# Nanobody mutations at the surface of a MarR family regulator

The binder, a nanobody, covers a largely helical surface of a MarR family transcriptional regulator from Enterobacterales. Hydrophobic side chains lie beside a pair of glutamates there, and the site extends into the target's C-terminal tail.

Target sequence: MIYCKRVYESVSPEDGYRVLVDRLWPRGIKKTDLQYREWNKEVAPSNELRKWFHQNTDQFSAFIERYYQELNNNPQSWVALIEKAQQGNLTLLYSAKDAEHNQAQVLKAFIEENIQSLDK

Starting binder sequence: QVQLVESGGGLVQPGGSLRLSCAASGFVFGLYIMNWVRQPPGKGLEWVSAIRRFLGRQYYADSVEGRFTIIRDNDKKMVYLQMTSLKTEDTAVYYCARVRGPIRRGYLESVGPEGQGTQVTVSS

Structure prediction before any mutation:
Amino acid sequence: MIYCKRVYESVSPEDGYRVLVDRLWPRGIKKTDLQYREWNKEVAPSNELRKWFHQNTDQFSAFIERYYQELNNNPQSWVALIEKAQQGNLTLLYSAKDAEHNQAQVLKAFIEENIQSLDK
Amino acid sequence: QVQLVESGGGLVQPGGSLRLSCAASGFVFGLYIMNWVRQPPGKGLEWVSAIRRFLGRQYYADSVEGRFTIIRDNDKKMVYLQMTSLKTEDTAVYYCARVRGPIRRGYLESVGPEGQGTQVTVSS
């Protein structure tokens, strides 16, 4: 299973492999206090896309489209995450306040579609 | 509250064409695989078509391939089914359906309706 969980939520045994998918370190959390196995900055949206979406929060459909293009162009950033998701639970940690309109949700959908491709 | 509202059905002669529409609301449309399923008279649901979240790859049941085209518009939160060369066996209530999560072999069997559907009747 692939989960999206805000970094401020409590840790659960069901979380499995916990990976931070923000490009910037979350505000208000010391690096020693966050329980995570990996900080994968390379899989996060580019700084350009992140800044654009910050100014265009009502355009989530366009954000999905642009982020998918970035992911397709950088398979090295997410191929290992597919392997983790096949081995057990994978939790994508994020700091954004909007639980439905954030990059972790898009990345979850992308990984899920790419697992299906590999299973053909 | 999730809503999928199907429309565009009707009575048509064999060989005719129809375009079905599905208006979606209450969920993040761009994160879902969208599908058409149908229920022929007196039968269970059968899967018709699917379209991936963004890359636009389309999938069809063998019985409709070459005759039907699935289209999605993420900005308008719409799914369409362009039907051509309609046959009497295409008579059914048509539903759009959404899927989230990994797609595997059972994906086609787990897709179910959430709306009222739209009736398509192909008869001479």

Numbering is sequential along each chain rather than by an antibody scheme. All structures and all changes in binding described here are computed, not measured.

At the start, binder Val28, Leu31 and Phe54 cover target Phe60, Ile64 and Tyr68, respectively, while binder Arg53 pairs with target Glu112 and Glu113. Each mutant is built on the best design so far, called the current lead.

## Arg52Lys/Leu55Gln/Gly101Lys

Against the starting design, Arg52Lys/Leu55Gln/Gly101Lys is predicted to bind worse. Originally, binder Arg52 rests against target Glu113, while binder Leu55 and Gly101 graze target Asn72 and Glu112, respectively. The mutant cannot be placed reliably on the target, so its contacts offer no explanation. The lead is unchanged.

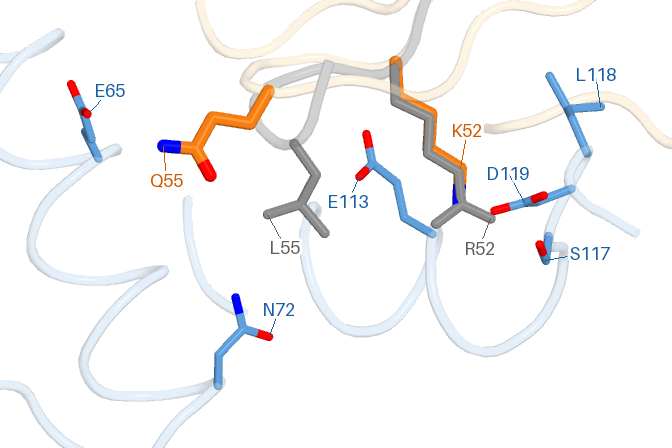
Arg52Lys and Leu55Gln near target Asn72 and Glu113, with old side chains in gray, new ones in orange and target residues in blue. Each close-up shows one of several predicted models, with close polar atoms joined by dashes; the text follows the consensus of the predictions, so the two can differ.

## Arg53Pro/Arg100Asp

Should the binder carry Arg53Pro/Arg100Asp, its affinity is expected to fall sharply. In the lead, binder Arg53 forms salt bridges with target Glu112 and Glu113, and binder Arg100 hydrogen-bonds to target Gln105. The mutant's binding mode is uncertain, but removing two positive charges and adding a negative one plausibly suits this acidic patch poorly. Neither mutation is kept.

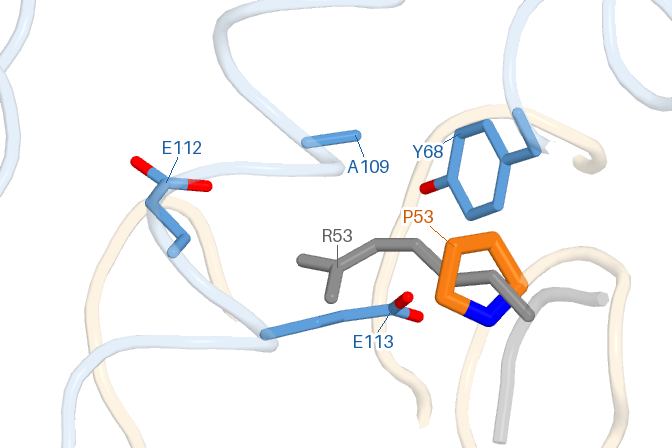
Arg53Pro with target Tyr68, Ala109, Glu112 and Glu113.

## Phe54Leu/Gly101Thr

Compared with the current lead, Phe54Leu/Gly101Thr produces looser predicted binding. Binder Phe54 lies against target Tyr68, and binder Gly101 just reaches target Glu112. Losing the ring or adding bulk at the glycine could be responsible, although no dependable model of the mutant complex emerges. Both mutations are dropped.

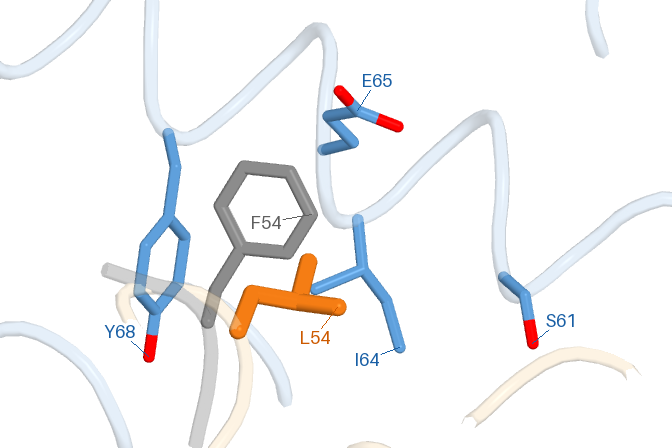
Phe54Leu with target Ser61, Ile64, Glu65 and Tyr68.

## Ile33Val/Arg57Leu/Arg104Glu

For Ile33Val/Arg57Leu/Arg104Glu versus the current lead, computed binding is about the same. Binder Val33 brushes target Glu113 as isoleucine does. The binder's Leu57 removes a positive charge near target Lys120, its Glu104 gives up a marginal contact with target Gln116, and its Arg100 gains a hydrogen bond to the backbone of target Gln105. These effects may be small or may cancel, and the lead stays.

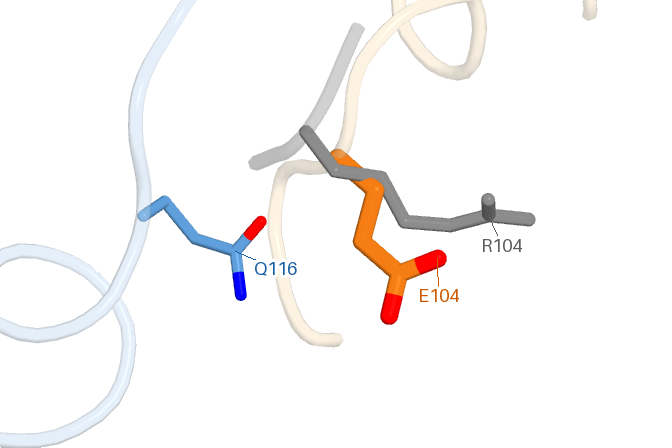
Arg104Glu beside target Gln116.

## Leu55Asn/Pro102Val

Should the binder carry Leu55Asn/Pro102Val, its predicted affinity rises greatly. Binder Val102 keeps proline's contact with target Glu112 and also reaches target Ile115. Binder residue 55 trades a light touch on target Asn72 for equally light ones on Tyr68 and Glu113, and binder Arg100 gains a hydrogen bond to the backbone of target Gln105. Added hydrophobic contact from the branched valine is a plausible cause, though neither mutation is tested alone. This mutant becomes the lead.

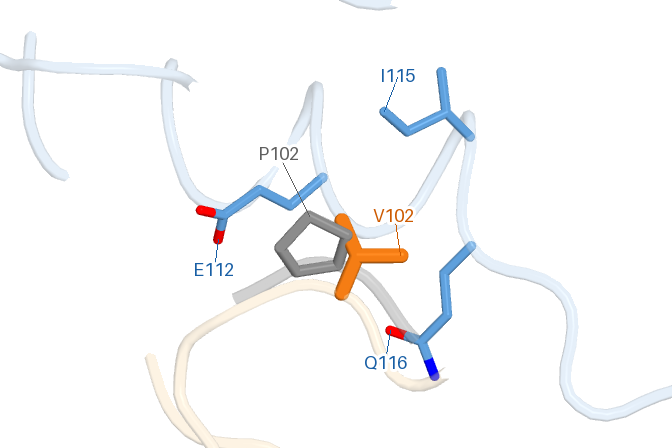
Pro102Val with target Glu112, Ile115 and Gln116.

## Ile103Val/Gly112Asp

Ile103Val/Gly112Asp in the binder produces much looser modelled binding than the current lead. Binder Ile103 sits against target Leu118, whereas valine only skims target Ser117. Binder residue 112 has no lasting contact in either form. Elsewhere, binder Phe54 leaves target Tyr68 and Ala109 for Glu65, and binder Arg53 loses its backbone hydrogen bond to target Glu113. This suggests an unfavorable shift of the interface, despite a new salt bridge between binder Arg52 and that glutamate. The pair is discarded.

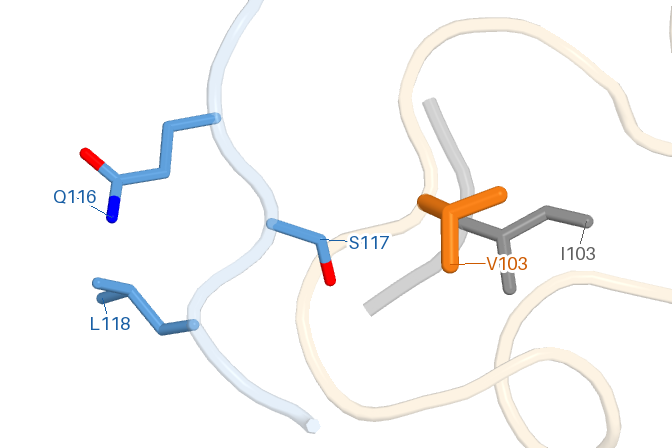
Ile103Val with target Gln116, Ser117 and Leu118.

## Phe54Leu/Tyr59Phe/Arg100Lys

Set against the current lead, Phe54Leu/Tyr59Phe/Arg100Lys is predicted to bind far worse. The lead's Phe54 nestles among target Ile64, Tyr68, Ala109, Phe110 and Glu113, its Tyr59 meets target Leu118, and its Arg100 hydrogen-bonds to target Gln105. The mutant has no reliable placement and is not retained. Both mutants containing Leu54 lose ground, hinting that leucine fills this site less well than an aromatic ring.

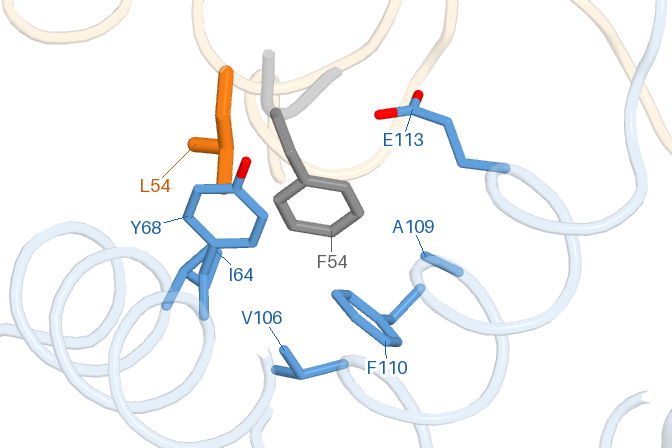
Phe54Leu laid onto the earlier design's pose, with target Ile64, Tyr68, Ala109 and Phe110.

## Leu31Val/Arg100Lys/Gly101Ile

Should the binder carry Leu31Val/Arg100Lys/Gly101Ile, its computed affinity drops steeply. In the lead, binder Leu31 contacts target Ile64, Gln105, Val106 and Ala109, binder Arg100 bonds to the same glutamine, and binder Gly101 grazes target Glu112. Valine may be too short or isoleucine too bulky, but the mutant complex is too uncertain to tell. The lead stands.

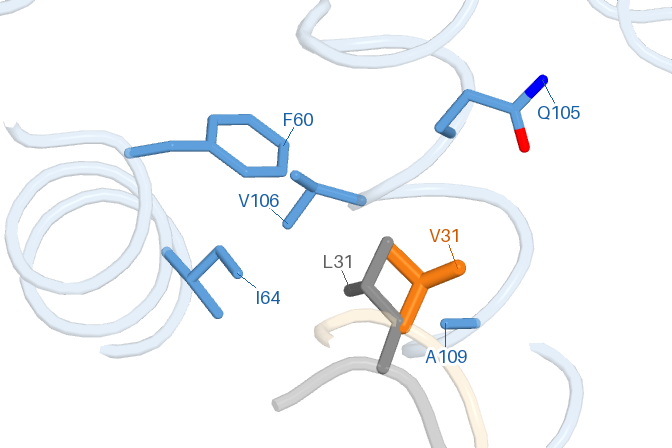
Leu31Val with target Phe60, Ile64, Gln105, Val106 and Ala109.

## Arg57Lys/Arg100Ser/Ile103Val

Compared with the current lead, Arg57Lys/Arg100Ser/Ile103Val produces tighter predicted binding. Binder Lys57 preserves the salt bridge that the lead's arginine makes with target Asp119. Binder Ser100 gives up hydrogen bonding to target Gln105 but removes a positive charge near target Lys108. At binder position 103, contact with target Leu118 gives way to a backbone hydrogen bond to target Gln116.

Reduced repulsion and the new bond may outweigh the losses. Ile103Val also appears in a much poorer mutant, so it cannot simply be credited. All three mutations are carried forward.

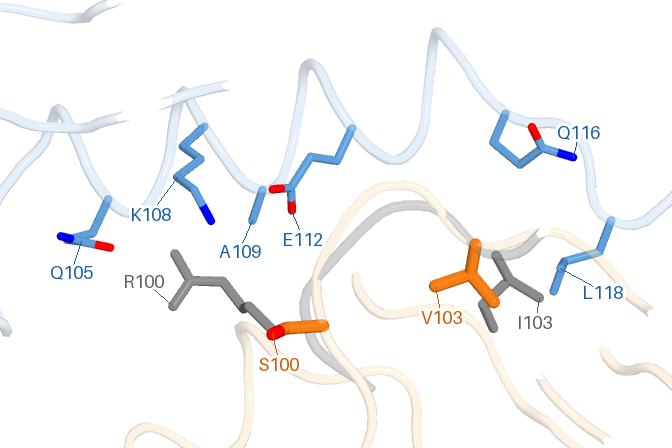
Arg100Ser and Ile103Val with target Gln105, Lys108, Gln116 and Leu118.

## Leu31Val/Arg52Lys/Val103Leu

For Leu31Val/Arg52Lys/Val103Leu versus the current lead, modelled binding is far worse. The lead's Leu31 covers the patch around target Ile64, its Arg52 hydrogen-bonds to the target backbone at Glu113 and Gln116, and its Val103 backbone bonds to that glutamine. No trustworthy arrangement is found for the mutant, which is set aside. Leu31Val and Arg52Lys each recur from unfavorable mutants, so lost reach is a possible cause.

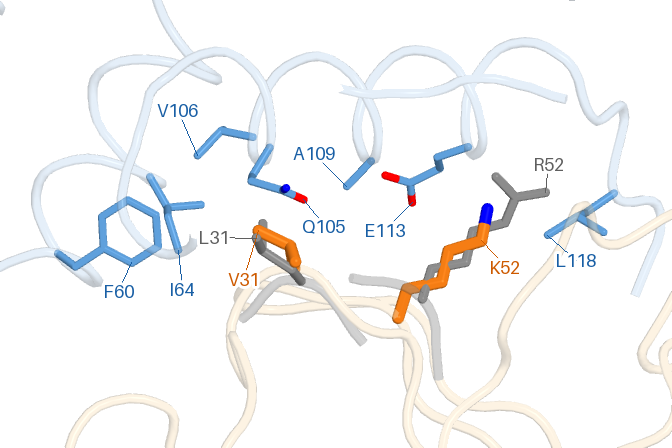
Leu31Val and Arg52Lys with target Ile64, Val106, Ala109 and Glu113.

## Gln58Thr/Tyr107Arg/Val111Ile

Should the binder carry Gln58Thr/Tyr107Arg/Val111Ile, its affinity is expected to rise. None of these binder positions touches the target consistently before or after mutation, so direct contacts do not explain the gain. The mutant becomes the lead.

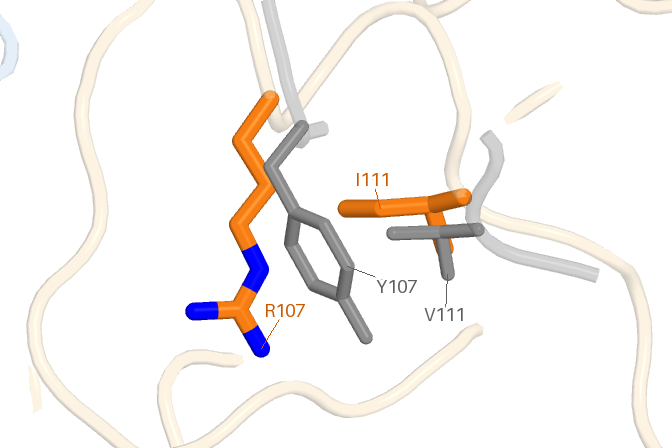
Tyr107Arg and Val111Ile, with no target residue close enough to be drawn.

## Asn55Gly/Ser100Asp/Val102Pro

Relative to the current lead, Asn55Gly/Ser100Asp/Val102Pro produces much looser computed binding. Binder Val102 lies against target Glu112, Ile115 and Gln116, whereas proline only brushes the glutamate. Binder Asp100 brings a negative charge near that same glutamate, where serine makes no contact. The binder's Gly55 loses light contacts with target Tyr68 and Glu113, and its Phe54 loses a backbone hydrogen bond to the latter. Poorer packing and repulsion may both contribute, and the mutations are dropped.

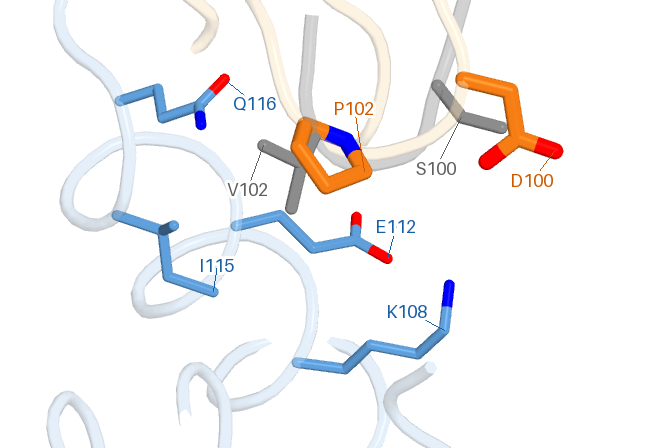
Val102Pro and Ser100Asp with target Lys108, Glu112, Ile115 and Gln116.

## Asn55Gly/Val102Ala/Ser110Gly

Against the current lead, Asn55Gly/Val102Ala/Ser110Gly is predicted to bind far worse. Binder Ala102 keeps contact with target Gln116 but misses Glu112 and Ile115. Binder Gly55 again loses its light contacts, and binder residue 110 has no stable contact either way. The binder's Leu31 and Phe54 both withdraw from target Ala109, and the ring also leaves target Phe110. Smaller side chains and more flexible glycines may loosen the fit. The lead is retained.

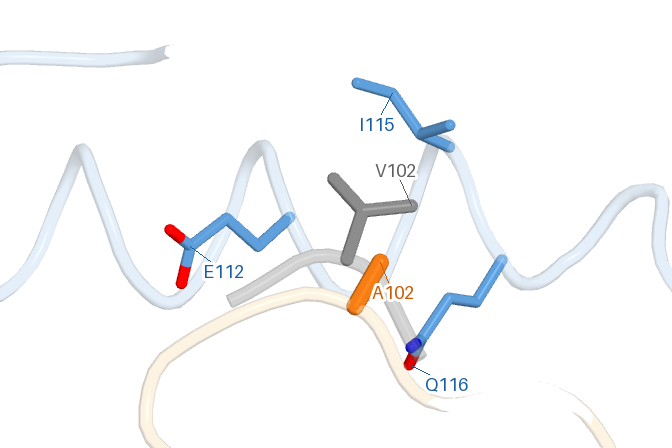
Val102Ala with target Glu112, Ile115 and Gln116.

## Asn55Leu/Tyr59Asn

Should the binder carry Asn55Leu/Tyr59Asn, its predicted affinity falls. Binder Leu55 makes fuller contact with target Tyr68 but no longer grazes target Glu113. Binder Asn59 still meets target Leu118, though a small polar amide is probably a poorer partner for leucine than the tyrosine ring. Either mutation could be responsible, and neither is kept.

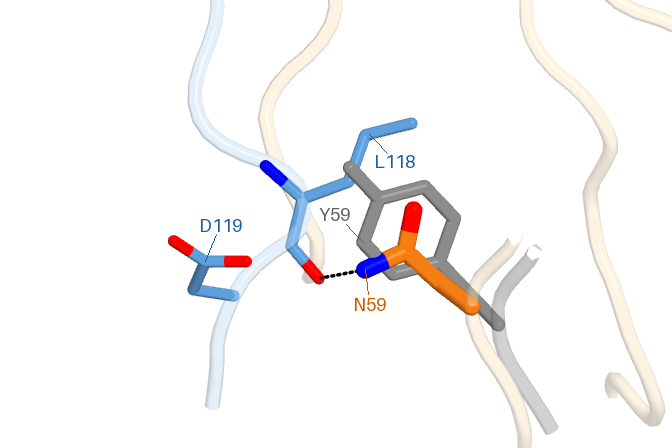
Tyr59Asn with target Leu118 and Asp119.

## Ile33Val/Arg104Lys

Compared with the current lead, Ile33Val/Arg104Lys produces much looser modelled binding. Binder Ile33 lightly touches target Glu113, Gln116 and Leu118, while valine reaches only the glutamine. Binder Lys104 loses arginine's slight contacts with target Ser117 and Leu118. Such small changes hardly explain so large an effect, especially as an earlier mutant altering both positions is neutral. The lead is unchanged.

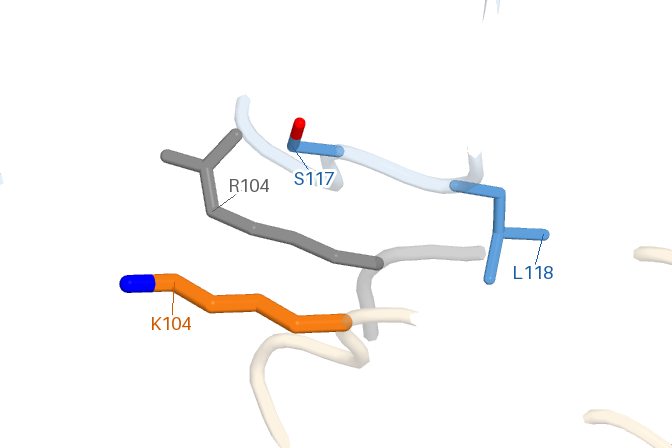
Arg104Lys with target Ser117 and Leu118.

## Leu55Asn/Arg57Lys/Gln58Thr/Arg100Ser/Pro102Val/Ile103Val/Tyr107Arg/Val111Ile

The best design overall carries these accumulated mutations. It is predicted to bind far better than the starting design, and its interface is modelled with confidence.

Final binder sequence: QVQLVESGGGLVQPGGSLRLSCAASGFVFGLYIMNWVRQPPGKGLEWVSAIRRFNGKTYYADSVEGRFTIIRDNDKKMVYLQMTSLKTEDTAVYYCARVSGVVRRGRLESIGPEGQGTQVTVSS

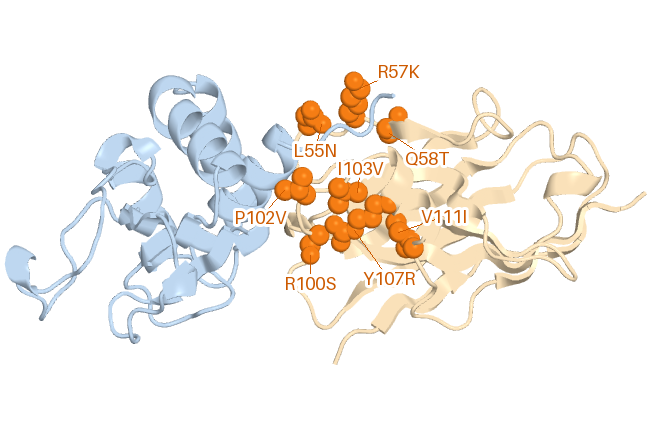
The whole final complex, with the target in pale blue, the binder in pale orange and side chains that differ from the start as orange spheres.

## What the target wants from a binder

On the hydrophobic helical surface, the predictions favor leucine at binder position 31, against target Ile64, Val106 and Ala109, and an aromatic ring at binder position 54, reaching target Tyr68 and Phe110. They favor arginines at binder positions 52 and 53, with the latter bridging target Glu112 and Glu113.

Toward the tail, the favored binder has Gly101 bonding through its backbone to target Glu112, and a branched Val102 reaching target Ile115. Binder Tyr59, Val103, Arg105 and Leu108 gather around target Leu118, and a positive residue at binder position 57 pairs with target Asp119. Small, neutral polar residues appear to suit binder positions 55 and 100.

Because every mutant combines mutations, these individual preferences are inferences. The predictions generally disfavor smaller side chains at binder positions 31, 54 and 59, replacement of the binder's Arg52, Arg53 or Gly101, and the introduction of glycine at its position 55, aspartate at 100, or proline or alanine at 102.